User: How can a nanobody grip a surface where greasy side chains lie among charged and amide groups? The target is an MpsC domain-containing protein of the Na+-translocating membrane potential-generating system, from Peptococcaceae.

Target sequence: MSSRKERTAGDDYLGDVKQEIIRCYNQVNQRIFNIGTKWVKVELSDHYIFVIAKHRRVAGNAIVDQKLPILSRMVDVVLLDEFKESLNIELSRQLNLDIETVLKDYDPLTELAGTLIVLNKPL

Starting nanobody: DVQLVESGGGLVQPGGSLRLSCAASGRFFNLLLMGWFRQAPGKAREFVVAIRSDGGTYDAVSLEGRFTISRDNAKNTVYLQINSLRPEDTAVYYCASVFGNDPDRVGKPSGYTYWGQGTLVTVSS

Predicted starting complex, target first:
């Protein structure tokens, strides 16, 4: 019996929801940052969606980073804010989620991105 | 496991109306895009109508509004109302579902993960 064709209620159902969230995340990530991810993991809880992703840092312009570091930081903030807004819109559109806020941070030393999506209603 | 069970098919006269139901089991029904397809003998499976998780709908233009979809999230059920039935509406009607409201895939059978076994509608004088 091929378990890949037959779906079990809990794992297959939850897995398909997680895959749609991952698809939304990757679509927004590619559009805003033009980079791929090495992997993306999603965990679901009552009012929370946790997305952990691993990807290389988005390369800046080295001359601008060195000569105008404040401008580089401002660009980073704008891109992060655009990502959060775009992810909110995409998840709401694709899964009808009622999102209170999206929080996101990136650690270049570990190459890990963390995103916390807080819902107004449980899943 | 998600199971989709259609009901309400049968023999009807031209000009009549019929209401099909699709009951879904399992969690997260309120997140599903639900669709109806049909397949007449000797023809390819054809998109009829779909309803998004937020209640918005996608209709096949060729069916000119005779097919109305609705959903009841409390009952985990989607309905297809077929009005002004014609002999060319004779087909097996299939309920299908998927997570995601992607308009580029909504009209394609390959865009859906879960399928019912179908219910036969026969329109004859």
């Amino acid at each position: 019996m091929s378990s890949r064709k037959e779906r079990t209620a809990g794992d297959d159902y939850l897995g398909d929801v997680k895959q749609e969230i991952i698809r939304c995340y990757n679509q927004v990530n590619q559009r805003i940052f033009n980079i791929g991810t090495k992997w993306v993991k999603v965990e679901l809880s009552d009012h929370y969606i946790f997305v952990i992703a691993k990807h290389r840092r988005v390369a800046g312009n080295a001359i601008v980073d060195q000569k105008l570091p404040i401008l580089s930081r401002m660009v980073d903030v704008v891109l992060l804010d655009e990502f959060k807004e775009s992810l909110n819109i995409e998840l709401s559109r694709q899964l009808n989620l009622d999102i209170e806020t999206v929080l996101k941070d990136y650690d270049p030393l570990t190459e890990l991105a963390g995103t916390l999506i807080v819902l107004n209603k449980p899943l | 496991d998600v199971q989709l069970v259609e009901s309400g098919g049968g023999l009807v006269q031209p000009g009549g109306s019929l209401r099909l139901s699709c009951a879904a089991s399992g969690r997260f029904f309120n997140l599903l895009l639900m669709g109806w397809f049909r397949q007449a003998p000797g023809k390819a499976r054809e998109f009829v109508v779909a309803i998004r998780s937020d209640g918005g709908t996608y209709d096949a233009v060729s069916l000119e509004g005779r097919f109305t979809i609705s959903r009841d999230n409390a009952k985990n059920t989607v309905y297809l109302q077929i009005n002004s039935l014609r002999p060319e509406d004779t087909a097996v009607y299939y309920c299908a579902s998927v997570f995601g409201n992607d308009p580029d895939r909504v009209g394609k059978p390959s865009g859906y993960t879960y399928w019912g076994q179908g219910t036969l509608v026969t329109v004859s004088s």

Reply: It has to cover the nonpolar patches while giving buried polar groups hydrogen-bond partners. With each chain numbered sequentially, the binder's F28, L31 and F99 gather around the target's V17. Its CDR2 meets target N96, while CDR3 hydrogen bonds to target D16, R93 and Q94. All structures here are models, so every effect on binding is a prediction.

User: What does G100L+D102Y do in CDR3?

Reply: That design is far inferior by the score, and the starting sequence remains the working design. Binder G100 grazes target E20, Q94 and L95, and the backbone of D102 hydrogen bonds to Q94. The variant has no reliable pose. Two bulky side chains may crowd the loop, but their effects cannot be separated.

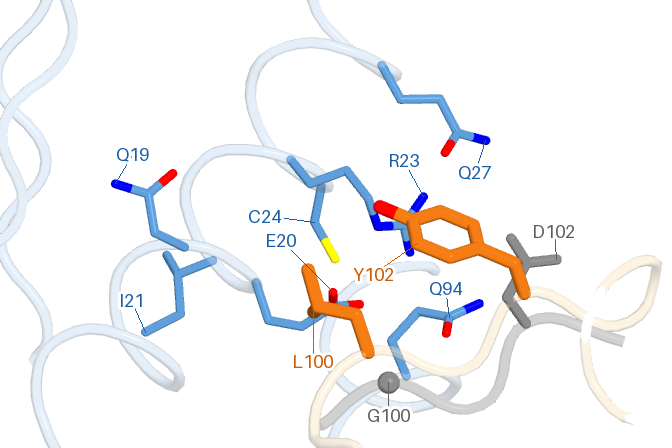
G100L+D102Y is overlaid on the starting pose near target E20 and Q94, with old side chains gray, new ones orange and target residues blue. Each close-up shows one of several predicted models, with close polar atoms joined by dashes; the text counts only contacts that most of the models share.

User: And F28Y, in CDR1?

Reply: The score is about level, so the working design stands. The binder's phenylalanine lies against target L14, V17 and L123, and tyrosine keeps those contacts while adding Y13. Meanwhile, binder N101 and D102 each lose a backbone hydrogen bond to target Q94, which may offset the gain.

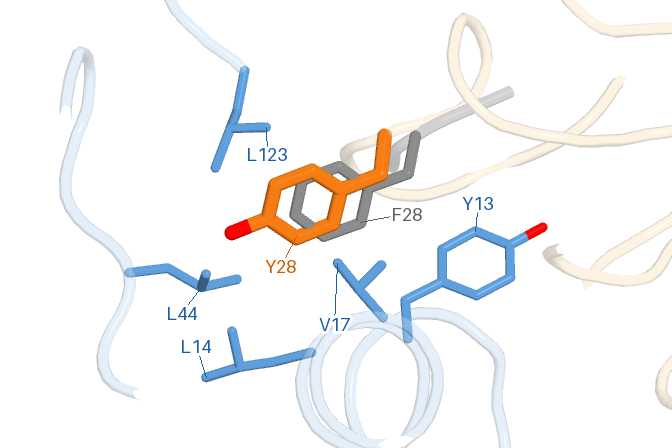
F28Y is shown among target Y13, L14, V17, L44 and L123.

User: How does R52E fare in CDR2?

Reply: By the score it is greatly inferior, and it is dropped. Binder R52 has no lasting contact with the target, yet reversing its charge in this sequence leaves no dependable pose. The contacts do not explain why.

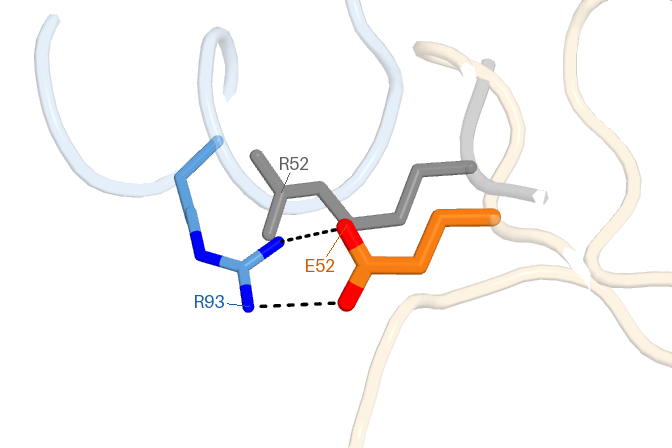
R52E is shown near target R93.

User: What about D54K+D102Y?

Reply: This pair is also far inferior by the score and is set aside. Binder D54 rests on target N96, and D102 bonds through its backbone to Q94; with both replaced, the binder cannot be placed with confidence. D102Y has now appeared in two such designs, which makes it suspect, though neither isolates it.

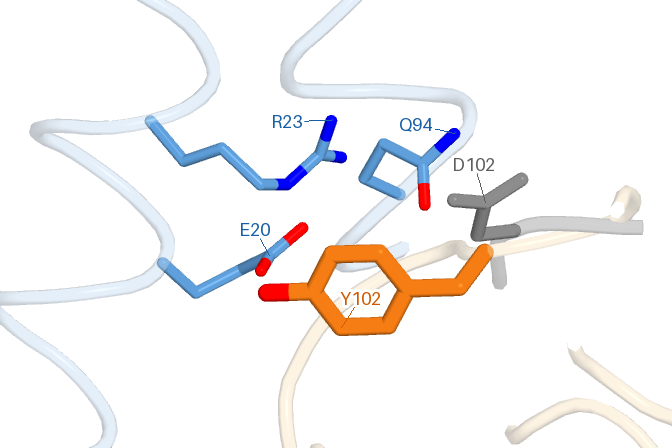
D102Y is overlaid on the starting pose near target E20, R23 and Q94.

User: Suppose the mutations are F28Y+S53G+D54N.

Reply: The result is superior by the score and becomes the working design. The pose shifts, and binder Y28 adds target Y13 and L44 to the phenylalanine's contacts. G53 gives up serine's backbone hydrogen bond to target N96, while N54 still leans on that residue.

Elsewhere, binder L32 reaches target Y13, and R52 bonds to the backbone of target R93, although N101 and D102 lose some contact with Q94. Since F28Y alone is neutral, the CDR2 changes probably matter. A more flexible, less acidic loop may let the binder settle differently.

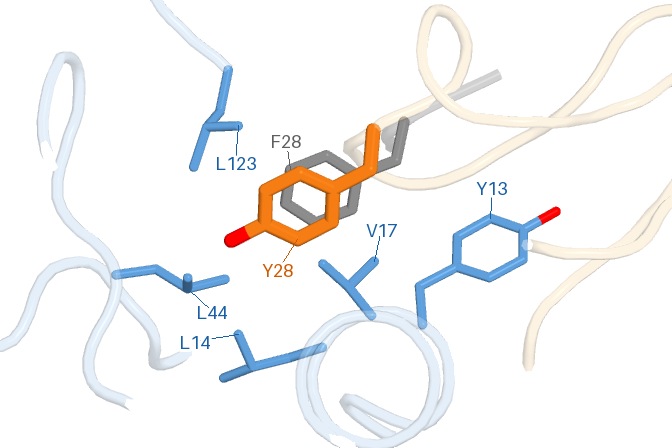
The F28Y mutation is drawn with target Y13, L14, V17, L44 and L123.

User: What happens with N54T?

Reply: It is inferior by a wide margin in the score, so asparagine stays. Binder N54 sits against target N96, whereas threonine yields no trustworthy pose. Aspartate and asparagine have similar shapes and both make this contact, so threonine's branching close to the backbone may suit the turn poorly.

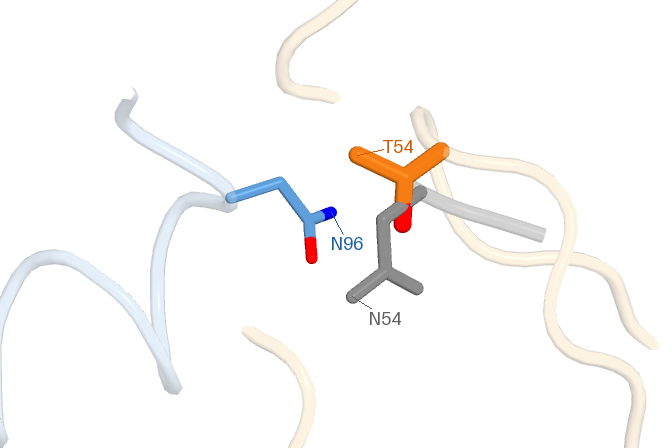
N54T is shown beside target N96.

User: And N101E, in CDR3?

Reply: The score marks it as far inferior, and it is discarded. Binder N101 hydrogen bonds to the backbone of target R93 and Q94, and the glutamate variant has no convincing pose. An amide can donate hydrogen bonds to backbone carbonyls. A longer, negatively charged carboxylate cannot, which plausibly accounts for the loss.

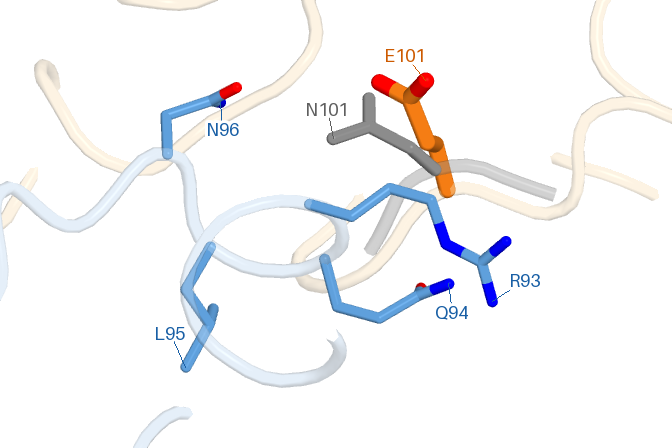
N101E is shown with target R93, Q94, L95 and N96.

User: How does Y28V+L31I turn out in CDR1?

Reply: Far inferior by the score, so neither mutation is kept. Binder Y28 spans target Y13, L14, V17, L44 and L123, while L31 touches V17 and L95. No reliable pose emerges for the variant. Valine lacks the ring's reach and isoleucine branches differently from leucine, so either could spoil the fit despite being hydrophobic.

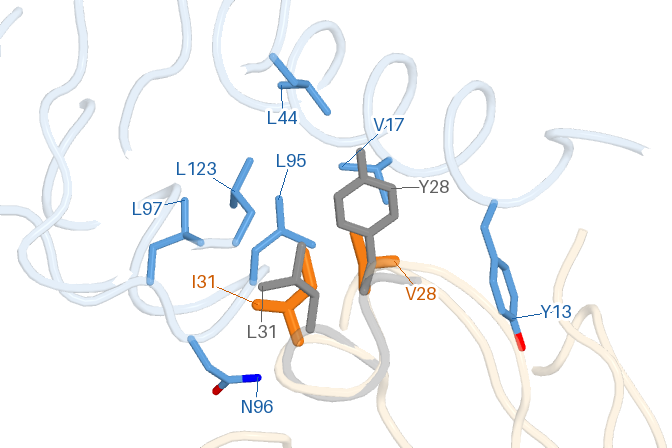
Y28V+L31I is overlaid on the working design's pose near target Y13, V17, L95 and L123.

User: What about Y28F+L33K?

Reply: This design is plainly inferior by the score and is not adopted. Binder F28 holds target Y13, L14, V17 and L123 but loses L44, while N101 regains packing against target Q94. Neither leucine nor lysine at binder position 33 contacts the target consistently. The cost could come from the missing hydroxyl or from lysine unsettling the nanobody itself.

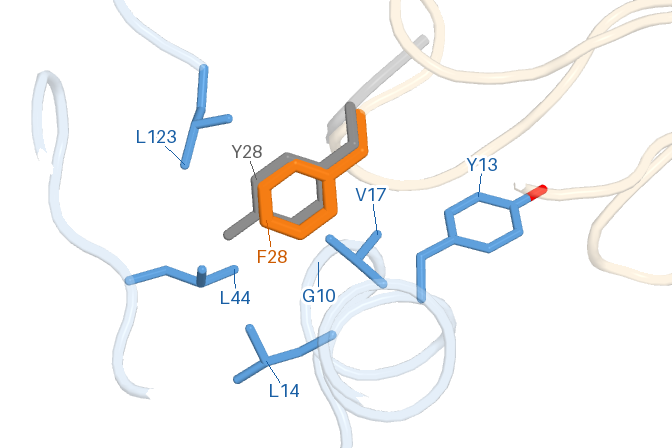
Y28F is shown near target Y13, L14, V17, L44 and L123.

User: And L32M+R52E?

Reply: By the score this pair is superior, and both mutations enter the working design. Binder M32 lies on target Y13, as leucine does. E52 loses arginine's bond to the backbone of target R93 and only brushes N96. Binder N101, however, recovers its backbone-to-backbone bond and packing with target Q94, and gains a hydrogen bond to N96.

That fuller engagement may explain the improvement. R52E alone is very costly in the starting sequence, so its effect seems to depend on its surroundings, and neither mutation can take sole credit.

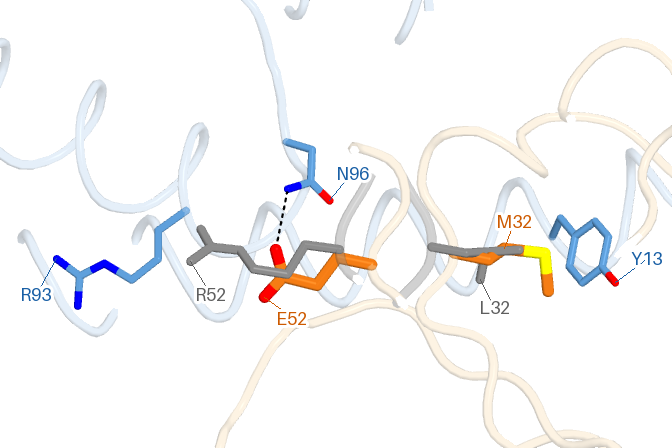
L32M+R52E is shown with target Y13, R93 and N96.

User: What does G26L do in CDR1?

Reply: It comes out far inferior by the score, and glycine stays. Leucine turns a glancing contact with target Y13 into real packing, but the pose moves. Binder M32 and F99 both lose Y13, and L31 trades target V17 for target L97. The added bulk appears to displace several useful contacts for the sake of one.

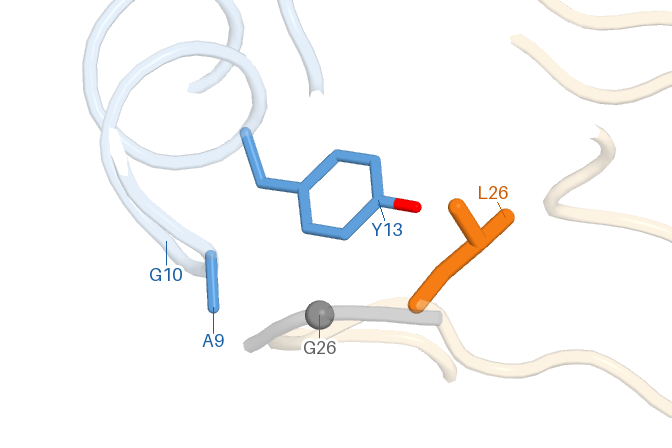
G26L is shown beside target A9, G10 and Y13.

User: How about Y114N, in CDR3?

Reply: The score rates it inferior, so tyrosine is retained. Binder Y114 presses against target Y13 and D16 and hydrogen bonds to D16. Asparagine scarcely reaches either. It can form hydrogen bonds too, but is probably too short here and offers no broad ring to pack with.

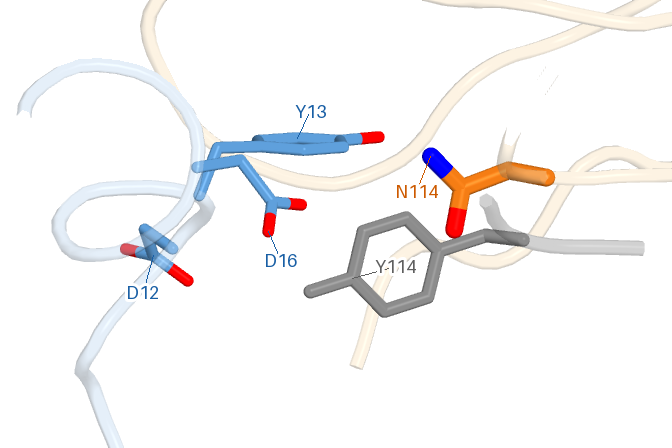
Y114N is shown with target D12, Y13 and D16.

User: And S97L, at the base of CDR3?

Reply: This one is superior by the score and joins the working design. The binder's serine only skims target Y13, whereas leucine packs against it. A larger nonpolar side chain likely fills spare room beside the ring. Unlike G26L, it adds this contact without disturbing the others.

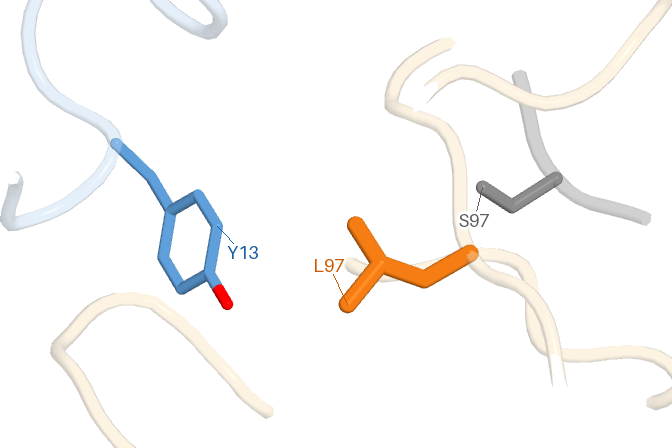
S97L is shown next to target Y13.

User: What comes of Y58E, in CDR2?

Reply: It is inferior by the score and is left out. Neither tyrosine nor glutamate at binder position 58 has a persistent target contact, so the interface offers no explanation. An effect on the nanobody's own structure or charge is possible.

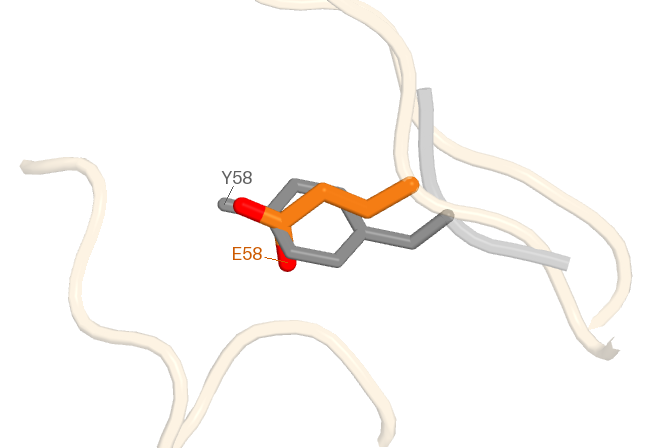
Y58E is shown with no target residue close enough to draw.

User: And Y58E+D104G+P109S, which includes two CDR3 mutations?

Reply: The combination is inferior by the score, leaving the working design unchanged. None of the three positions holds a stable target contact before or after. Binder D102 regains its backbone bond to target Q94, while E52 loses a hydrogen bond that it makes to target N96 in the working design. Y58E is costly alone and could account for the decline.

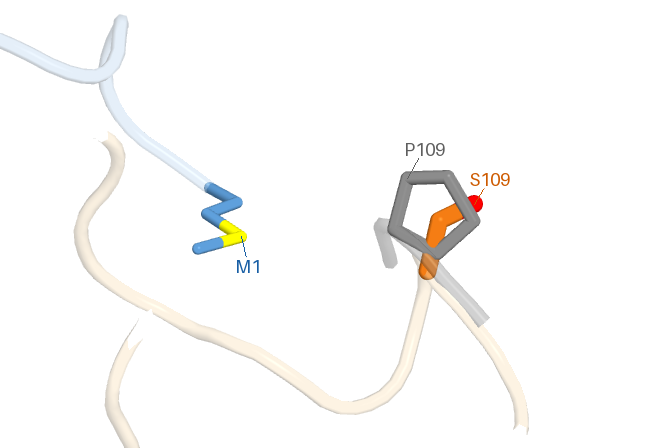
The P109S mutation is drawn near target M1.

User: What does P109S do by itself?

Reply: It is roughly tied by the score, so proline stays. Neither side chain engages the target steadily, and this binder position seems to tolerate the swap.

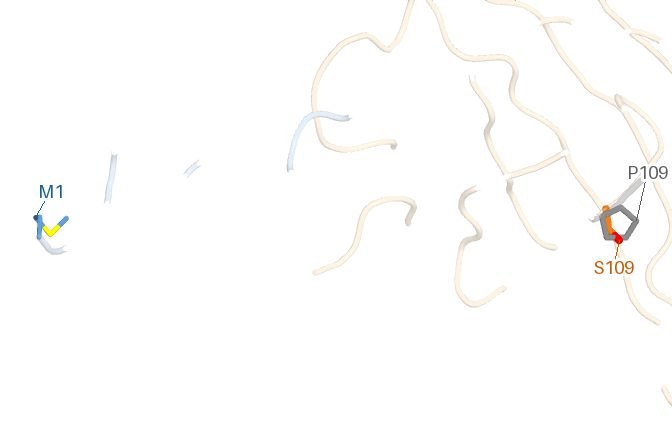
P109S is shown with target M1.

User: Which design is best overall?

Reply: The one carrying F28Y+L32M+R52E+S53G+D54N+S97L. It is far superior to the start by the score, and its interface is predicted with confidence.

Final nanobody: DVQLVESGGGLVQPGGSLRLSCAASGRYFNLMLMGWFRQAPGKAREFVVAIEGNGGTYDAVSLEGRFTISRDNAKNTVYLQINSLRPEDTAVYYCALVFGNDPDRVGKPSGYTYWGQGTLVTVSS

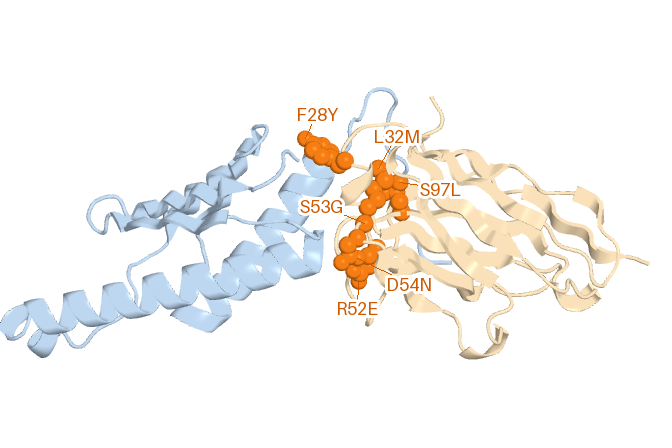
The whole final complex is shown with the target pale blue, the binder pale orange and the side chains that differ from the start as orange spheres.

User: So what does this target want from a binder?

Reply: The predictions favor close nonpolar packing around target Y13 and the neighboring L14, V17, L95 and L123. The binder supplies this with an aromatic ring at 28, leucines at 31 and 97, methionine at 32 and phenylalanine at 99, while the backbone of S25 bonds to Y13. The evidence is most direct for leucine at 97; M32 arrives as part of a pair, and F99 is never varied.

At the polar edges, the models prefer asparagine at binder position 101 to bond with target R93, Q94 and N96, and tyrosine at 114 to reach target R7 and D16. Binder N54 and E52 also meet N96, although glutamate at 52 is favored only alongside other changes.

The predictions argue against bulk at binder position 26, threonine at 54, glutamate at 58 or 101, and a short side chain at 114. They also disfavor Y28V+L31I and both pairs containing D102Y. Extra hydrophobic contact is expected to help where it fills a gap and leaves the surrounding contacts in place.